Engineer: The target is Protein yippee-like 3 from Clupeocephala: MVKLTKAKTFQAYLDSCHRRYSCVHCRAHLANHDDLISKSFQGSQGRAYLFNSVVNVGCGPAEERLLLTGLHAVADIYCENCHTTLGWKYEQAFELSQKYKEGKYIIELSHMIKDNGWD

The starting nanobody, numbered sequentially along its chain, is: DVQLVESGGGLVQPGGSLRLSCAASGFTISTYTMGWFRQAPGKEREFIGSIRGIGGSIFYAVSEKGRFTISRDNSKNTLYLQMNSLRPEDTAVYYCAAALEDAPVDEPQYWGQGTLVTVSS

Predicted starting complex, target first:
């Protein structure tokens, strides 16, 4: 019996996740489906998902951005493995009704794939 | 199919009022963030404000100074814009738009075709 050892290509692995999302470019793991808050967001390149937490994701500088629901401070986010753009992180919501988004991550569907456990 | 149809535009004297309607079909507005925009001749499209689907919270762009009021009637699947104290600079085509829970301000998922408001003496 041959023992296979998988070489690491990125820092965090979600191998225990039954359903996960990975970077479309480099396949780095990004998010556990159990951390999905909402599928009902829109990014600049189409549908986007809101996640409670992510892995292998870096943030750029926060900037104020006018969204349809009002002014927010957001940071663009990127894959730490391949540096492709993923979406944004809500740093601050200035409208009280929008504060539930603070600290949460938007990843656009065009930048991720579903792998492991979806079929 | 998804459709947004604005109505209620027309010619009005300065100081007058108009109420615009945006009738939605093909989706339920109570699950979408709905917004109003306008575009005057030769200018970029301007965001007026929005109403969030769940909870109904409203955001206004600061340029309107309280003259415009956004509302909706979920039972009629219709978004409204009440415009008071109209001025000639309010002359524009007014559009409604829809997005899911949130979107960049220039990237709503659906747009209406617009209704013309002309403010002239």
């Amino acid at each position: 019996m041959v023992k296979l050892t998988k070489a690491k290509t990125f820092q965090a692995y979600l191998d225990s996740c039954h359903r996960r999302y990975s970077c479309v470019h480099c396949r780095a793991h990004l998010a556990n489906h159990d951390d999905l808050i909402s599928k009902s967001f829109q990014g600049s390149q189409g549908r986007a998902y809101l996640f409670n937490s992510v892995v292998n994701v870096g943030c750029g500088p926060a900037e104020e951005r006018l969204l349809l629901t009002g002014l927010h401070a957001v940071a663009d986010i990127y894959c730490e493995n391949c540096h492709t753009t993923l979406g944004w992180k809500y740093e601050q919501a200035f409208e009280l009704s929008q504060k539930y988004k603070e600290g949460k991550y938007i990843i656009e569907l065009s930048h991720m794939i579903k792998d492991n456990g979806w079929d | 199919d998804v459709q947004l149809v604005e109505s209620g535009g027309g010619l009005v004297q300065p100081g007058g009022s108009l109420r615009l309607s945006c009738a939605a079909s093909g989706f339920t507005i109570s699950t979408y963030t709905m917004g109003w925009f306008r575009q005057a001749p030769g200018k970029e499209r301007e965001f007026i404000g929005s109403i969030r689907g769940i909870g109904g919270s409203i955001f206004y762009a600061v340029s309107e100074k309280g003259r415009f009021t956004i509302s909706r009637d979920n039972s009629k699947n219709t978004l409204y814009l009440q415009m008071n104290s109209l001025r000639p600079e309010d002359t524009a085509v007014y559009y409604c738009a829809a997005a899911l829970e949130d979107a960049p301000v220039d990237e709503p998922q659906y747009w209406g075709q617009g209704t013309l408001v002309t403010v002239s003496s």

Analyst: All structures and binding effects discussed here are predicted rather than measured.

Engineer: What does phenylalanine in place of Asp102, in the binder's CDR3, do?

Analyst: Predicted binding is greatly reduced. The aspartate hydrogen-bonds to the target's Thr69 and Tyr90 and forms a salt bridge with its Lys101. With phenylalanine, the binder cannot be placed reliably, perhaps because the ring is too bulky for this spot.

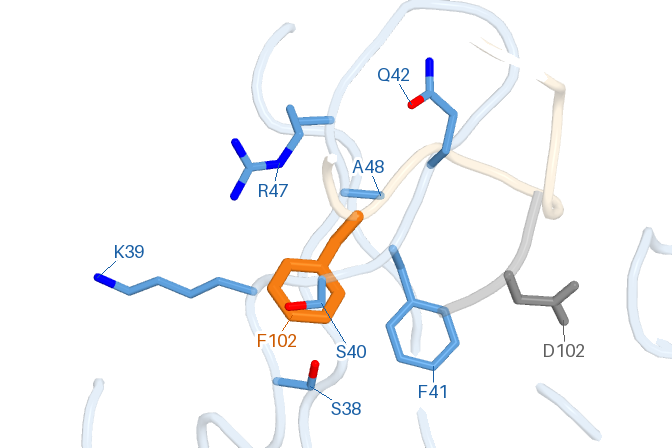
Phenylalanine (orange) in place of Asp102 (gray), overlaid on the earlier pose, with target residues including Phe41 and Gln42 in blue. Dashes in these pictures mark polar contacts in a single prediction; a bond that most other predictions lack is treated as absent in the text.

Engineer: And tyrosine in place of the neighboring Glu101?

Analyst: Predicted affinity is much lower. The glutamate pairs backbones with the target's Ser40, rests against its Phe41 and hydrogen-bonds to its Tyr100. The variant has no dependable pose, which suggests that a ring fits poorly here too.

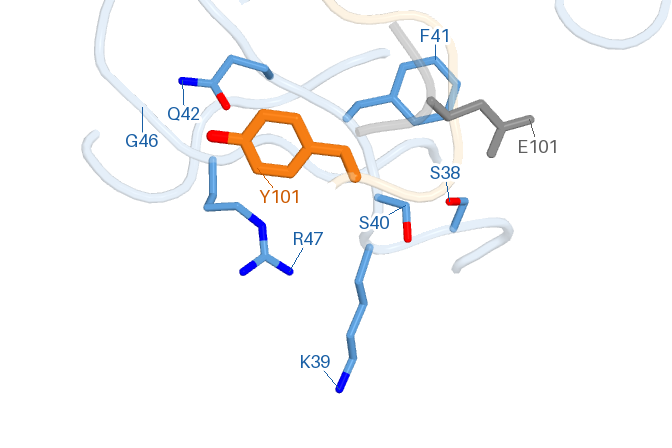
Tyrosine in place of Glu101, overlaid on the earlier pose, with target Ser40, Phe41 and Arg47.

Engineer: In CDR2, what about isoleucine in place of Ser50?

Analyst: It sharply reduces predicted binding. Serine hydrogen-bonds to the backbone of the target's Leu68. Isoleucine is larger and has no hydroxyl, which may be why no convincing complex emerges.

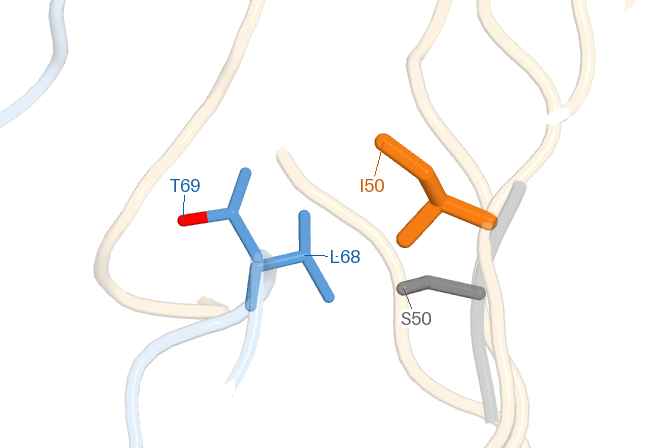
Isoleucine in place of Ser50, with target Leu68 and Thr69.

Engineer: How does arginine in place of Pro104, in CDR3, fare?

Analyst: Predicted binding is improved, and this variant becomes the working design. Proline touches the target's Gly43, whereas arginine lies against its Arg65, despite their shared positive charge. The binder's Glu107 also gains a backbone hydrogen bond to target Gln42. New packing or a freer backbone may outweigh the repulsion and some contacts lost elsewhere.

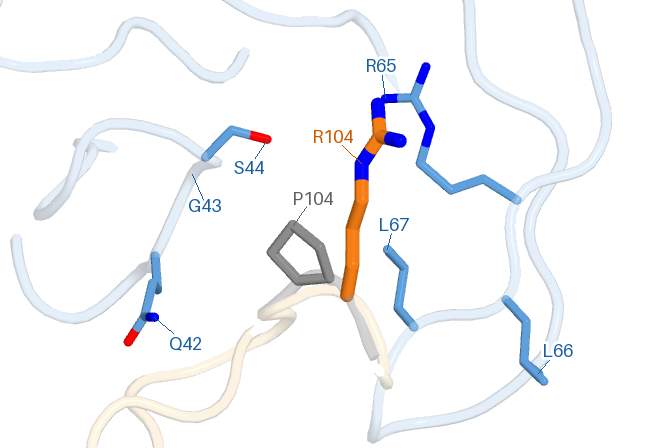
Arginine in place of Pro104, with target Gly43 and Arg65.

Engineer: What happens with glycine in place of Asp102?

Analyst: Predicted affinity is higher, so the working design adds Gly102. Glycine gives up the aspartate's side-chain hydrogen bonds and salt bridge, and only grazes the target. However, the binder's Glu101 now reaches target Lys101, and its Phe37 and Ser57 regain target Leu68 and Ser97, respectively. Removing the side chain may let the surrounding residues settle better.

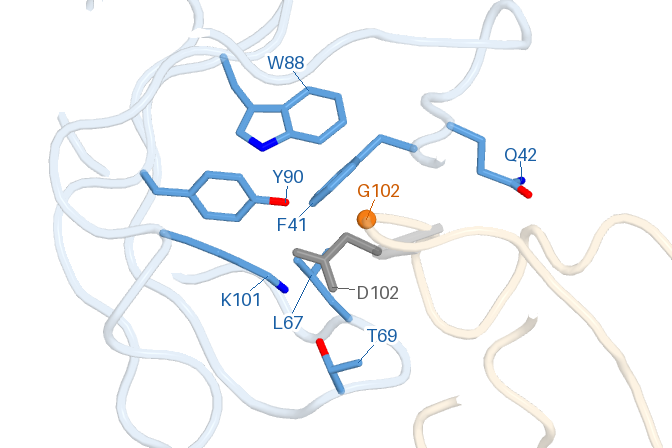
Glycine in place of Asp102, with target Thr69, Tyr90 and Lys101.

Engineer: Further along CDR3, what about tyrosine in place of Val105?

Analyst: Predicted binding is essentially unchanged, and valine stays. Valine pairs backbones with the target's Leu66 and touches its Leu68. In a different pose, tyrosine meets the target's Arg65, Leu67, Val74 and Trp88 and hydrogen-bonds to its Asp76, apparently an even trade.

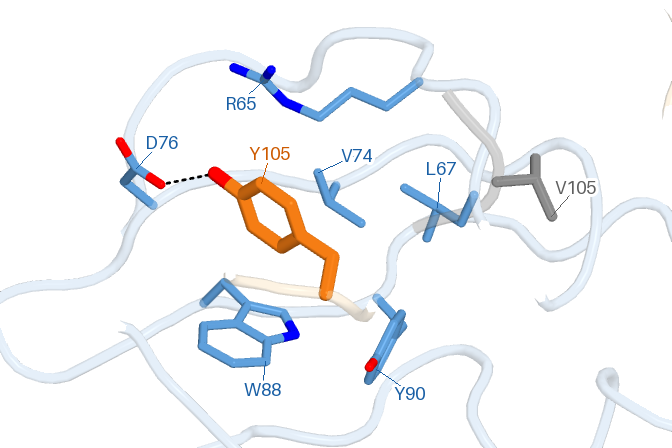
Tyrosine in place of Val105, with the old binder overlaid on the new pose, beside target Arg65, Asp76 and Trp88.

Engineer: And threonine in place of Glu107, in the same loop?

Analyst: That lowers predicted affinity. The backbone hydrogen bond to target Gln42 survives, but the glutamate's hydrogen bond and packing with target Ser44 disappear. Threonine is probably too short to make that bond.

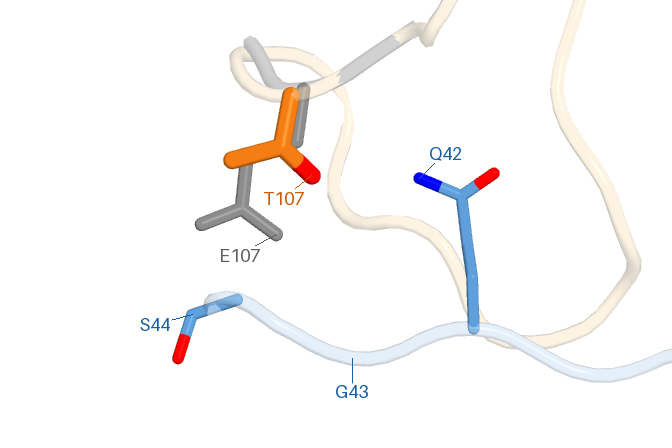
Threonine in place of Glu107, with target Gln42 and Ser44.

Engineer: What does proline in place of Ser50 do in CDR2?

Analyst: Predicted binding is severely reduced. Proline touches the target's Leu68 but cannot donate serine's hydrogen bond to it. The binder's Arg52 and Ser57 also lose their respective bonds to target Tyr100 and Ser97. Together with the isoleucine result, this points to a need for a small hydrogen-bond donor.

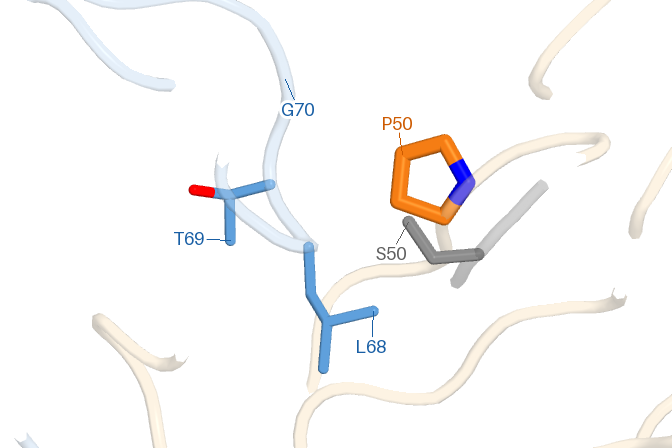
Proline in place of Ser50, with target Leu68, Thr69 and Gly70.

Engineer: How about arginine in place of Ser57, also in CDR2?

Analyst: The variant has lower predicted affinity. A hydrogen bond to target Ser97 gives way to a salt bridge with target Glu95. Meanwhile, the binder's Phe59 stops packing against that glutamate, and its Arg52 against target Tyr100. The new charge pair seems not to repay those losses.

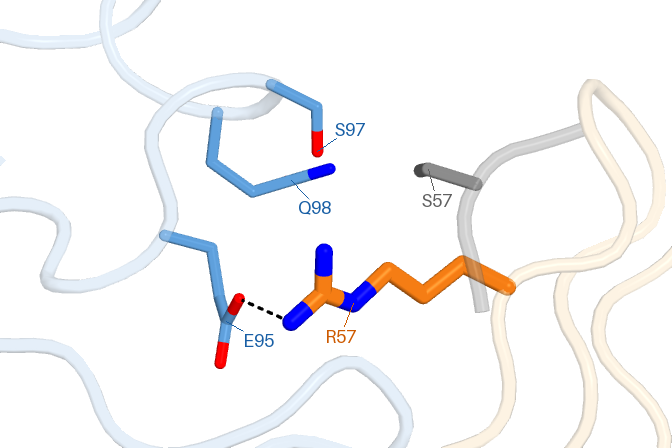
Arginine in place of Ser57, with target Glu95, Ser97 and Gln98.

Engineer: Back in CDR3, what about leucine in place of Glu107?

Analyst: Predicted binding is reduced. Leucine keeps the backbone bond to target Gln42 and still touches target Ser44, but cannot hydrogen-bond to it. Threonine loses that bond too, so both reach and polarity appear to matter.

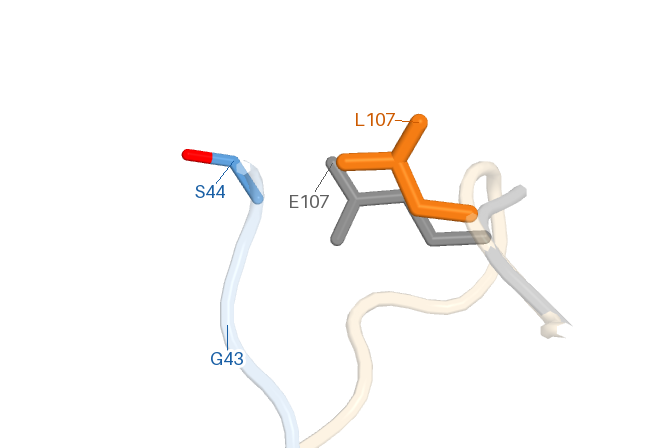
Leucine in place of Glu107, with target Gly43 and Ser44.

Engineer: And glutamate in place of Val105?

Analyst: Affinity is predicted to be lower. The pose changes, with glutamate lying against the target's Phe41 and Trp88 and backbone pairing moving from its Leu66 to its Gln42. A charge may suit these largely nonpolar surroundings less well than valine or tyrosine does.

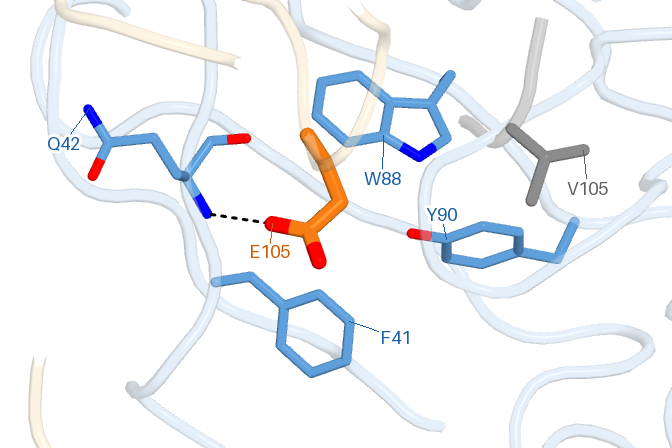
Glutamate in place of Val105, with the old binder overlaid on the new pose, beside target Phe41, Gln42 and Trp88.

Engineer: What comes of serine in place of Arg52, in CDR2?

Analyst: Predicted binding is greatly improved, and the mutation joins the working design. Arginine packs and hydrogen-bonds with target Tyr100, while serine merely brushes target Thr69. The gains lie elsewhere: the binder's Ile54 meets target Phe41, its Ser57 hydrogen-bonds to target Gln98, and its Glu101 to target Thr69, although its Glu107 loses the backbone bond to target Gln42. The long arginine may have kept its neighbors from seating closely.

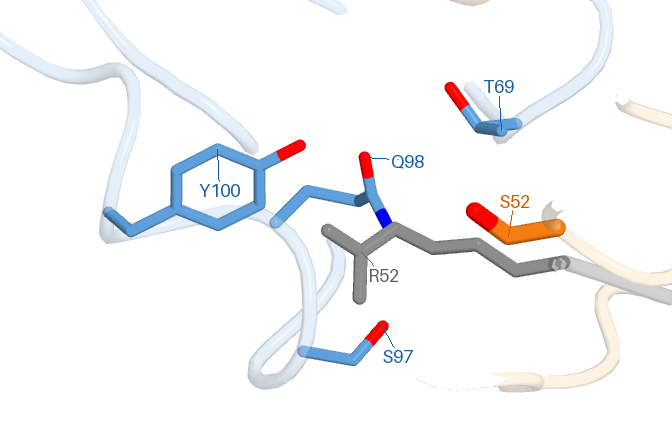
Serine in place of Arg52, with target Thr69, Gln98 and Tyr100.

Engineer: What about serine in place of Ala103, in CDR3?

Analyst: It reduces predicted binding. Backbone pairing with target Leu68 holds, but alanine's contact with target Gln42 goes, as does the backbone bond from the binder's Leu100 to that glutamine. A plain methyl group seems to fit better.

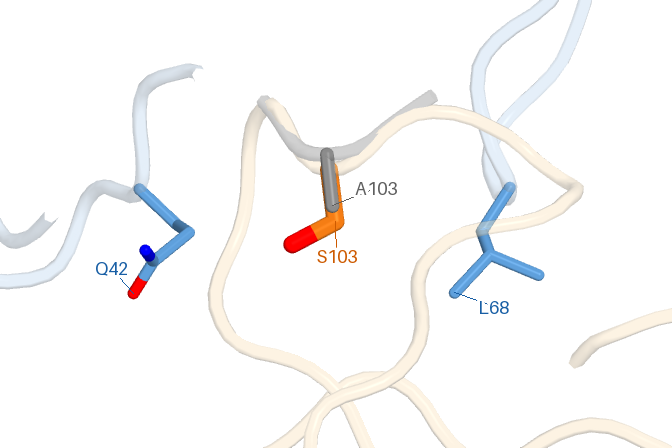
Serine in place of Ala103, with target Gln42 and Leu68.

Engineer: And serine in place of Leu100, in that loop?

Analyst: Predicted affinity is far lower. Leucine spans the target's Ser40, Phe41, Gln42 and Arg47. Serine keeps only the phenylalanine and glutamine contacts and loses the backbone hydrogen bond. Leucine's bulk probably helps anchor the loop.

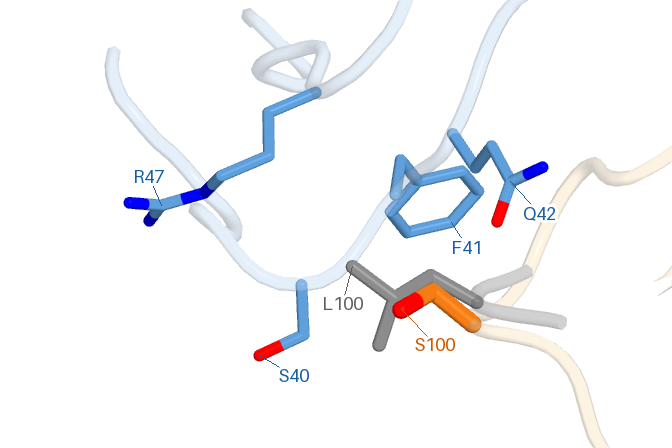
Serine in place of Leu100, with target Ser40, Phe41, Gln42 and Arg47.

Engineer: How does leucine in place of Ala103 compare with the working design?

Analyst: Predicted binding is much reduced. Leucine retains alanine's contacts and adds target Gly43, but the binder's Leu100 loses its contact with target Phe41 and its backbone bond to target Gln42. As with serine, a group larger than methyl appears to unsettle the loop.

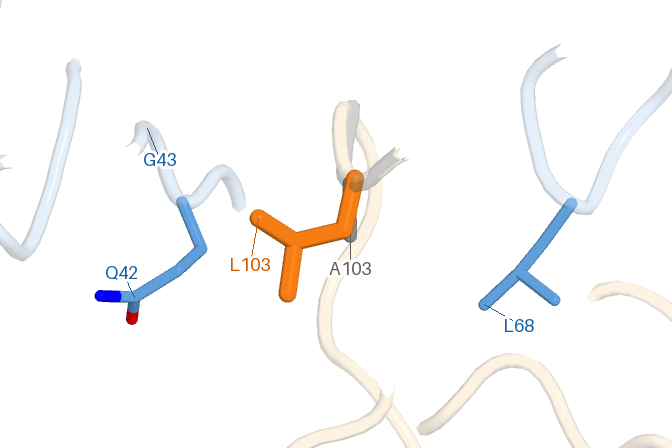
Leucine in place of Ala103, with target Gln42, Gly43 and Leu68.

Engineer: What does tryptophan in place of Glu101 do?

Analyst: It lowers predicted affinity steeply. In the working design, glutamate pairs backbones with the target's Ser40 and Gln42, hydrogen-bonds to its Thr69 and forms a salt bridge with its Lys101. Tryptophan, like tyrosine, yields no trustworthy pose, plausibly because a neutral ring cannot replace the carboxylate.

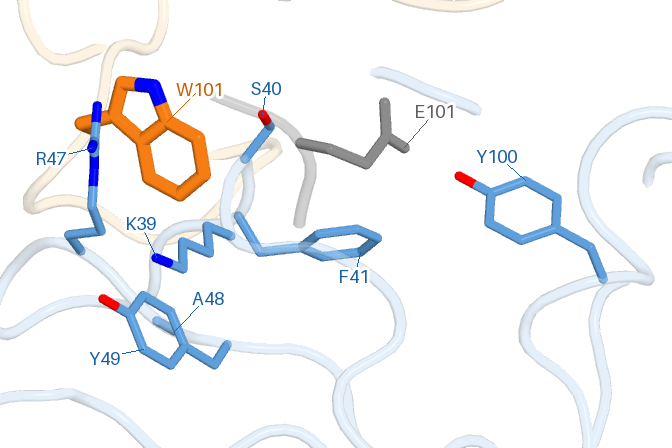
Tryptophan in place of Glu101, overlaid on the earlier pose, with target Ser40, Phe41 and Tyr100.

Engineer: And methionine in place of Glu101?

Analyst: Predicted binding is again greatly reduced. Methionine only skims target Gln42, and CDR2 loses contacts with the target's Phe41, Ser97 and Gln98. Since methionine is flexible and close to glutamate in size, the carboxylate itself is likely what matters.

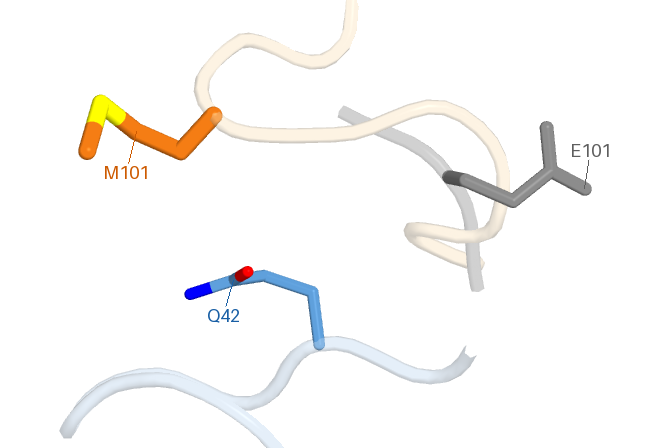
Methionine in place of Glu101, with the old binder overlaid on the new pose, beside target Gln42.

Engineer: What about tyrosine in place of Gly102?

Analyst: Predicted affinity is much lower. Glycine sits lightly by the target's Phe41, Leu67, Trp88 and Tyr90, whereas tyrosine lies against its Gln42 and Gly43. The binder's Leu100 loses its contact with target Ser40 and its backbone bond to target Gln42. Like the phenylalanine result, this suggests there is little room here.

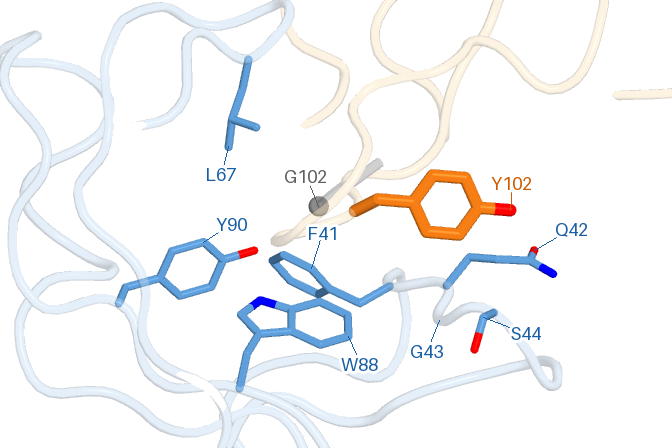
Tyrosine in place of Gly102, with target Gln42, Gly43, Trp88 and Tyr90.

Engineer: Which design is best overall?

Analyst: The one combining Ser52, Gly102 and Arg104, with a confidently modelled interface and far higher predicted affinity than the start: DVQLVESGGGLVQPGGSLRLSCAASGFTISTYTMGWFRQAPGKEREFIGSISGIGGSIFYAVSEKGRFTISRDNSKNTLYLQMNSLRPEDTAVYYCAAALEGARVDEPQYWGQGTLVTVSS

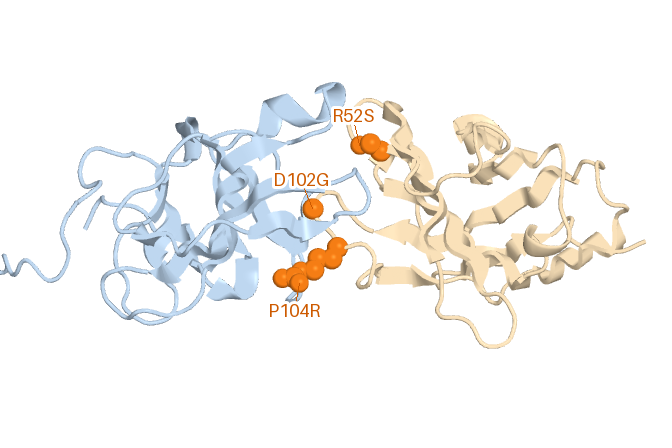
The final complex, with the target pale blue, the binder pale orange and side chains that differ from the start as orange spheres.

Engineer: What does this target want from a binder?

Analyst: The predictions favor a CDR3 that bonds through its backbone to the target's Ser40, Gln42, Leu66 and Leu68. Within that loop, they prefer leucine's bulk at 100, glutamate at 101 facing target Thr69 and Lys101, glycine at 102 and alanine at 103. Arginine outranks proline at 104, valine or tyrosine suits 105, and a long polar side chain suits 107.

Elsewhere, the binder's Thr33, Phe37 and Phe47 surround target Leu68, and its Phe59 lies against target Leu66 and Thr69. Small serines are favored at binder positions 50 and 57 for hydrogen bonding, and at 52, apparently to leave room.

The predictions argue against rings at binder positions 101 and 102, removing the carboxylate at 101, shrinking 100, enlarging 50, 57 or 103, and placing a negative charge at 105.